User: The target is an RNA-binding S4 domain-containing protein from Alphaproteobacteria: MDRQRLDKWLWHARVVKTRTDAAALVAKGRVRINGARQTSPGHAVKAGEVLTITLDSRVRILKITGFAERRGDSAAARAIYVDLQPAPE

The starting binder is a nanobody: QLQLVESGGGLVQAGGSMRLSCAASGTYRIFDMGWHRQAPGKQRELVAKIILRVPFYDDSVKGRFTISRDNTKNTVYLQMNSLKVEDTAVYYCAAELYPDVDLEYWGQGTQVTVSS

Predicted structure:
Amino acid sequence: MDRQRLDKWLWHARVVKTRTDAAALVAKGRVRINGARQTSPGHAVKAGEVLTITLDSRVRILKITGFAERRGDSAAARAIYVDLQPAPE
Amino acid sequence: QLQLVESGGGLVQAGGSMRLSCAASGTYRIFDMGWHRQAPGKQRELVAKIILRVPFYDDSVKGRFTISRDNTKNTVYLQMNSLKVEDTAVYYCAAELYPDVDLEYWGQGTQVTVSS
């Protein structure tokens, strides 16, 4: 697997609790791919792309490193990205 | 209210280097800052931006240009190495204050001319 829908990836990465929340987040313009806004939840993402995700309480910046076939636990979610957010300051 | 002031442009020979600076006025916390460029007769295009601490580059400048940010001065820098005639353009600093508001602030632009 070398690509996946943006909304499905966000849900598998446990960025949000439900797939519906993932789609809404994208449609509202809260997600950027390589710095550019993406509003289509079905847009395919690839390994190496960097997502900027604006949540209500914080911004996450995640580099995609893989794709899961199903939504797993927290360890499985952390295995499909590298968190690029700098140390808290 | 946010004002962006570019500096560092000018004339340089192909293969040379140049560093651009952009200082933001005031006490704003800035979400992203970066550089766009516009060559004569072309549309303005993104060159590089930095979101919080993470840099992003257009493919045409990867490996040659480096963006960095000094948060203590609200200043962003663009180090341009191995310059090509194709890099000739007016370079504009841009900034966004809020990640979920589609509002960008722009500088006046600085000319970069690369001669062969």

Where do they meet?

Expert: The site spans target strand residues R32, V50, T52, T54, V59 and I61, and loop residues R30, N34, G35, R37, L84 and Q85. It offers hydrophobic surface alongside positively charged arginines. Numbering runs sequentially along each chain, with no antibody scheme. Nothing here is measured in a lab: structures and outcomes alike are computed.

User: Binder E104, in CDR3, has no stable contact with the target. Is binding impaired by E104->L?

Expert: Not at all; predicted binding is enhanced, and this candidate becomes the running best. Leucine makes no stable contact either, so the contacts don't explain the gain.

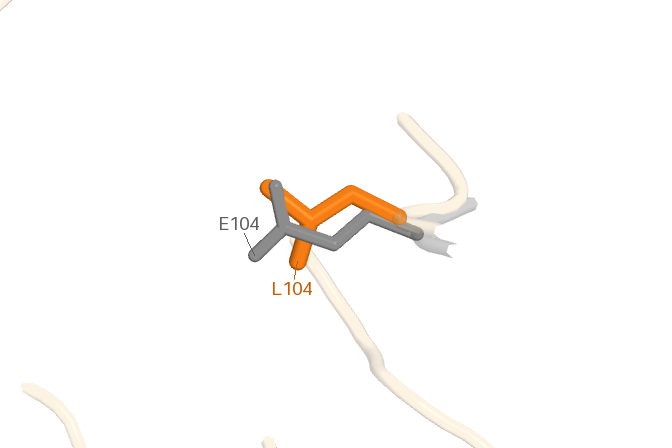
E104->L, with no target residue near enough to draw; close-ups show old side chains in gray, new ones in orange and target residues in blue. In every panel, a dashed line is a polar contact in that particular model; the text counts only contacts that most of the models share.

User: Binder F31, in CDR1, rests on target V59. Binder P99, in CDR3, lies against target T54 and forms a backbone hydrogen bond with target R37. Is F31->V with P99->A predicted to improve on the running best?

Expert: No, it is a large step backward. No reliable bound arrangement emerges. Both replacements shrink a side chain and may loosen the fit, but their effects can't be separated here.

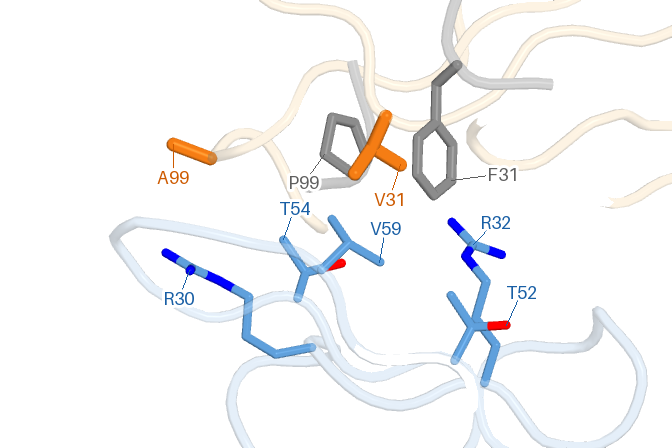
F31->V and P99->A, with target R30, R32, T52, T54 and V59.

User: In CDR2, binder I51 grazes target R32, G35, T52 and I61, while binder L52 sits against target V59, I61 and Q85. How would binding shift with I51->Y and L52->Q?

Expert: It would likely weaken sharply, and the binder can't be placed with confidence. Tyrosine may be too bulky, or polar glutamine may suit the hydrophobic patch poorly.

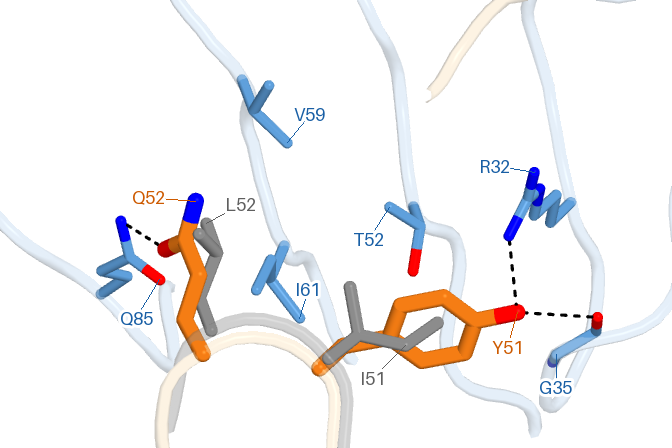
I51->Y and L52->Q, with target R32, G35, T52, V59, I61 and Q85.

User: Binder F31 touches target V59, and binder E96, in CDR3, forms salt bridges with target R32 and R37. Is binding impaired by F31->Y with E96->Y?

Expert: No, it is predicted to be preserved, and the running best stays. The binder shifts, with its Y31 against target V59, I61 and Q85 and its Y96 against target R32. The salt bridges from binder positions 32 and 96 disappear, but binder K49 moves away from target R32's like charge, and contacts form with target N34 and L84. These changes may offset one another.

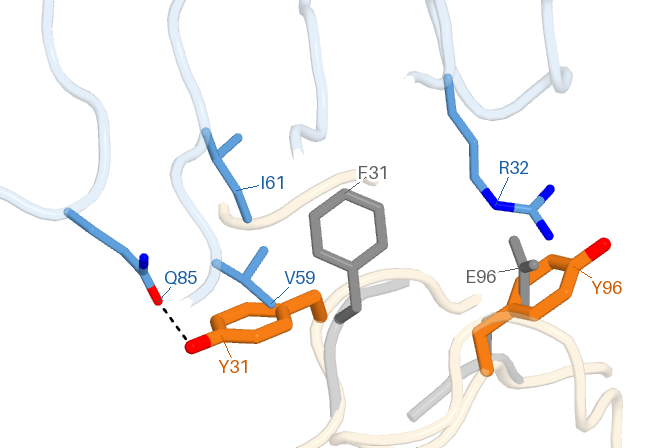
F31->Y and E96->Y, with the old binder laid onto the new pose, beside target R32, V59, I61 and Q85.

User: Binder I51 has only its light contacts, and binder R53, also in CDR2, just brushes target Q85. Is I51->V with R53->M a predicted improvement?

Expert: No, it falls far behind, with no dependable pose. Such faint contacts don't reveal which replacement is responsible.

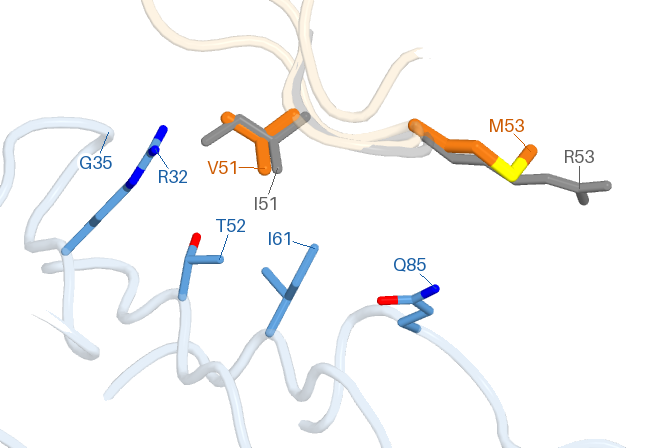
I51->V and R53->M, with target R32, G35, T52, I61 and Q85.

User: How would binding shift with R53->K alone, at that light contact with target Q85?

Expert: It would probably not shift, so the running best keeps arginine. Lysine has no lasting contact, which suggests that touching target Q85 from here matters little.

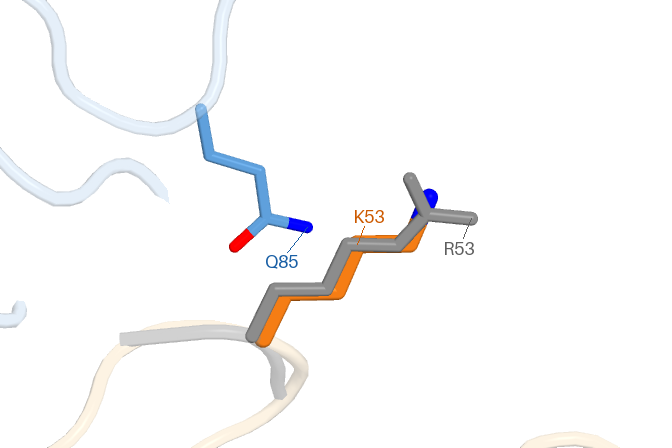
R53->K, with target Q85.

User: Is binding impaired by I51->V alone, where isoleucine skims target R32, G35, T52 and I61?

Expert: Yes, predicted binding is severely impaired, and no trustworthy pose remains. This replacement could by itself account for the drop seen alongside R53->M. Valine is only one carbon smaller, so isoleucine may fill a space precisely or support CDR2's shape, though its light contacts don't establish either.

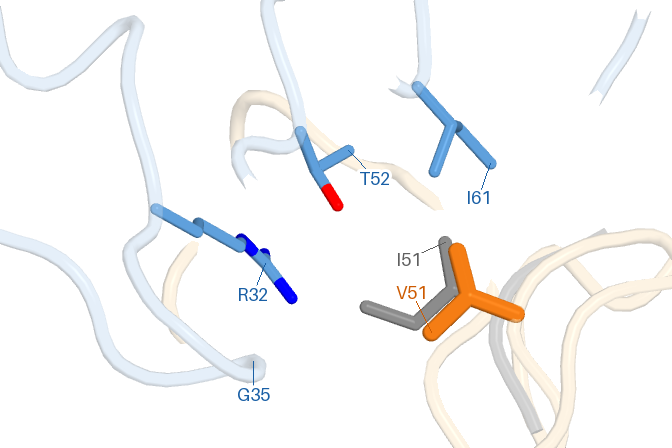
I51->V, with target R32, G35, T52 and I61.

User: Binder K49, in CDR2, hydrogen-bonds to target G35's backbone, near the positive charge of target R32. Binder P99 meets target R37 and T54. Is K49->Y with P99->Q expected to beat the running best?

Expert: No, it is a major step backward, and the binder's placement becomes uncertain. Any relief of charge repulsion may be outweighed by losing lysine's hydrogen bond or proline's rigidity.

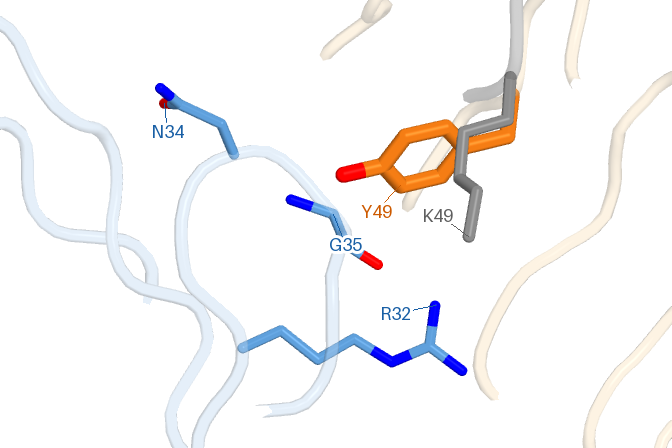
K49->Y, with target R32, N34 and G35.

User: Binder R29, in CDR1, has no stable contact, and binder V101, in CDR3, grazes target R37. How would binding shift with R29->D and V101->D?

Expert: It would probably stay level, and neither is carried forward. Binder D29 makes no lasting contact, and binder D101 still only grazes target R37. Adding negative charge without forming a salt bridge seems to offer little here.

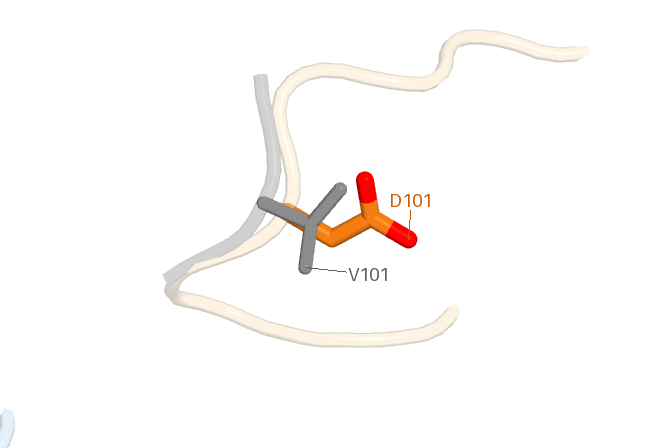
V101->D, with no target residue near enough to draw.

User: Binder D32, in CDR1, forms a salt bridge with target R32, while binder L103, in CDR3, has no consistent contact. Is binding impaired by D32->E with L103->E?

Expert: No, it is predicted to be enhanced, and both enter the running best. Binder E32 keeps the bridge, and binder E103 finds no stable partner. The longer side chain at 32 might sit more comfortably, or the added charge at 103 might suit the arginine-rich site; neither can be credited alone.

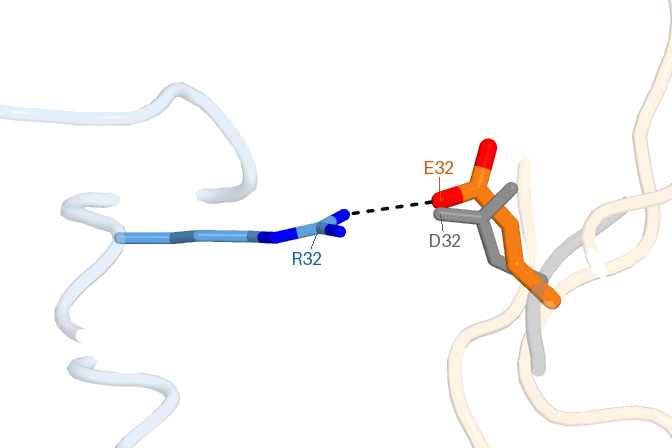
Binder D32->E, with target R32.

User: Binder K49 still meets target G35 near target R32. Binder P99 now has backbone hydrogen bonds to target R32 and R37, and rests on target T54. Is K49->H with P99->Q a predicted improvement?

Expert: No, it is much worse, with no convincing bound arrangement. Both candidates containing P99->Q fare badly, which casts suspicion on losing proline, but both also replace binder K49.

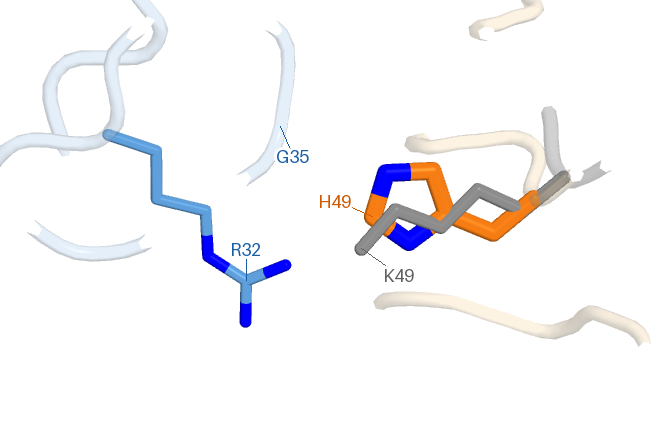
K49->H, with target R32 and G35.

User: Binder R29 still lacks a partner, while binder R53 now hydrogen-bonds to target Q85. How would binding shift with R29->N and R53->G?

Expert: It would probably not move, and the running best stands. Neither new residue holds a target contact, so that hydrogen bond appears dispensable.

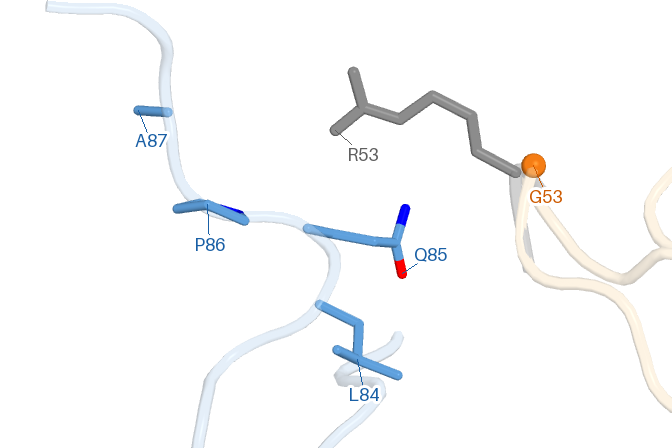
R53->G, with target L84, Q85, P86 and A87.

User: Binder E32 has its salt bridge to target R32, and binder R29 has no stable contact. Is binding impaired by R29->T with E32->S?

Expert: Not at all; modelled binding is enhanced, making this the running best. Neither new residue contacts the target steadily. Binder P99 gains contact with target V59, while binder E96 loses its bridge to target R37. The pair may let CDR3 settle differently. Their shares are unknown, but a salt bridge from binder position 32 looks unnecessary.

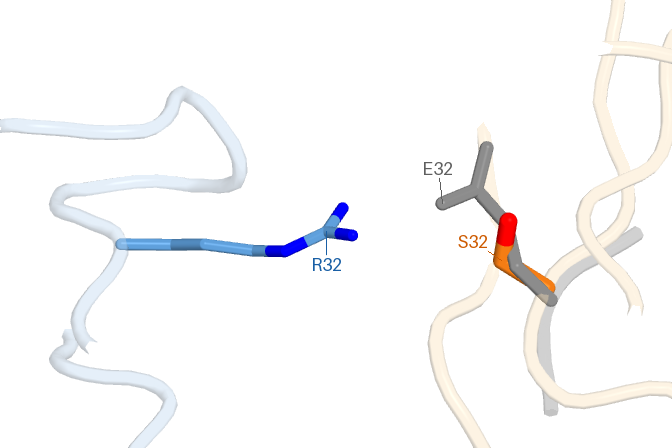
Binder E32->S, with target R32.

User: In CDR2, binder L52 lies against target V59, I61 and Q85, and binder F56 covers target N34, G35 and V50. Is L52->F with F56->P predicted to improve on the running best?

Expert: No, it is a large setback, leaving no reliable pose. Phenylalanine may crowd the space leucine fills, while proline removes an aromatic surface and may distort the backbone. Either could be responsible.

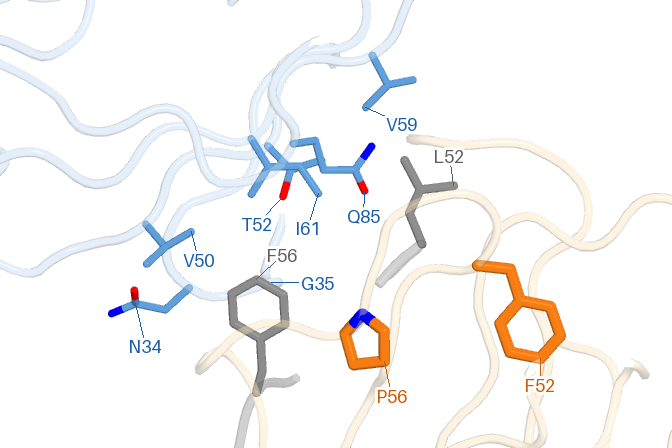
L52->F and F56->P, laid onto the earlier design's pose, with target N34, G35, V50, T52, V59, I61 and Q85.

User: How would binding shift if binder F31, which rests on target V59, took on F31->W?

Expert: It would likely weaken greatly. Tryptophan lies against target R32 and T52 instead of V59, suggesting that the larger ring can't fit where phenylalanine does.

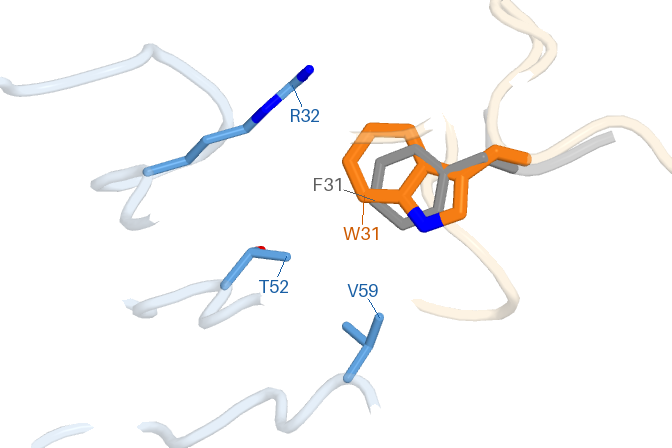
F31->W, with target R32, T52 and V59.

User: Binder F31 contacts target V59, and binder R53 lightly touches target Q85. Is binding impaired by F31->V with R53->T?

Expert: Yes, heavily, according to the prediction. Binder V31 still reaches target V59, and binder T53 hydrogen-bonds to target Q85. Despite gains elsewhere, including binder E96's restored bridge to target R37, binder P99 loses its hold on target R32, R37 and T54. Since binder position 53 tolerates other replacements, valine is the likelier cause, though it isn't isolated.

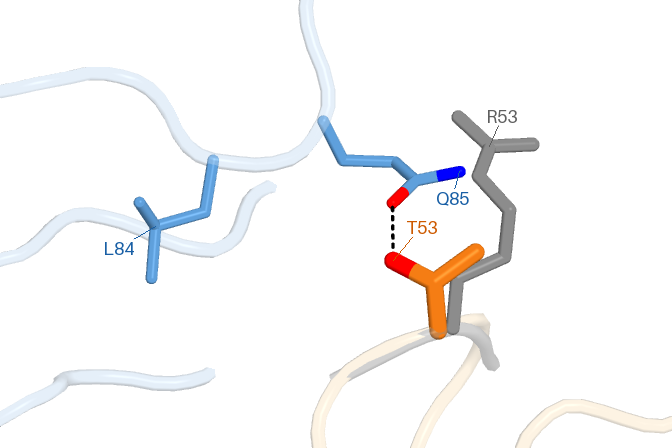
R53->T, with target L84 and Q85.

User: Which candidate is best overall?

Expert: The one carrying R29->T, D32->S, L103->E and E104->L relative to the start. It has a confidently modelled interface and is predicted to bind far better than the starting nanobody: QLQLVESGGGLVQAGGSMRLSCAASGTYTIFSMGWHRQAPGKQRELVAKIILRVPFYDDSVKGRFTISRDNTKNTVYLQMNSLKVEDTAVYYCAAELYPDVDELYWGQGTQVTVSS

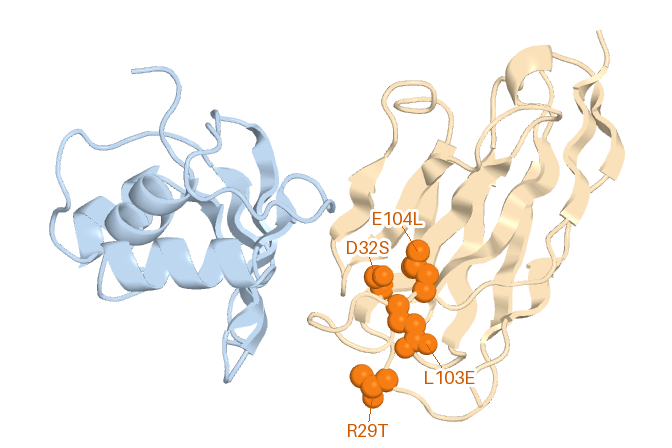
The whole final complex, with the target pale blue, the binder pale orange and side chains that differ from the start as orange spheres.

User: What does this target want from a binder?

Expert: The predictions favor hydrophobic side chains of closely matched size: binder F31, L52 and V54 over target V59, I61 and L84, and binder F56 over target N34, G35 and V50. They favor isoleucine at binder position 51 despite its light contacts.

Around the target's arginines, the favored design keeps binder E96's salt bridge to target R32, binder D100 against target R30, binder K49's hydrogen bond to target G35, and binder P99 with its backbone hydrogen bonds. The predicted gains come with binder T29, S32, E103 and L104, none in stable contact with the target, and only L104 tested alone. Binder position 53 appears tolerant.

The predictions argue against valine at binder position 51 and tryptophan at 31. Less certainly, because the evidence comes from paired replacements, they also disfavor shrinking binder F31 or replacing binder K49, L52, F56 or P99.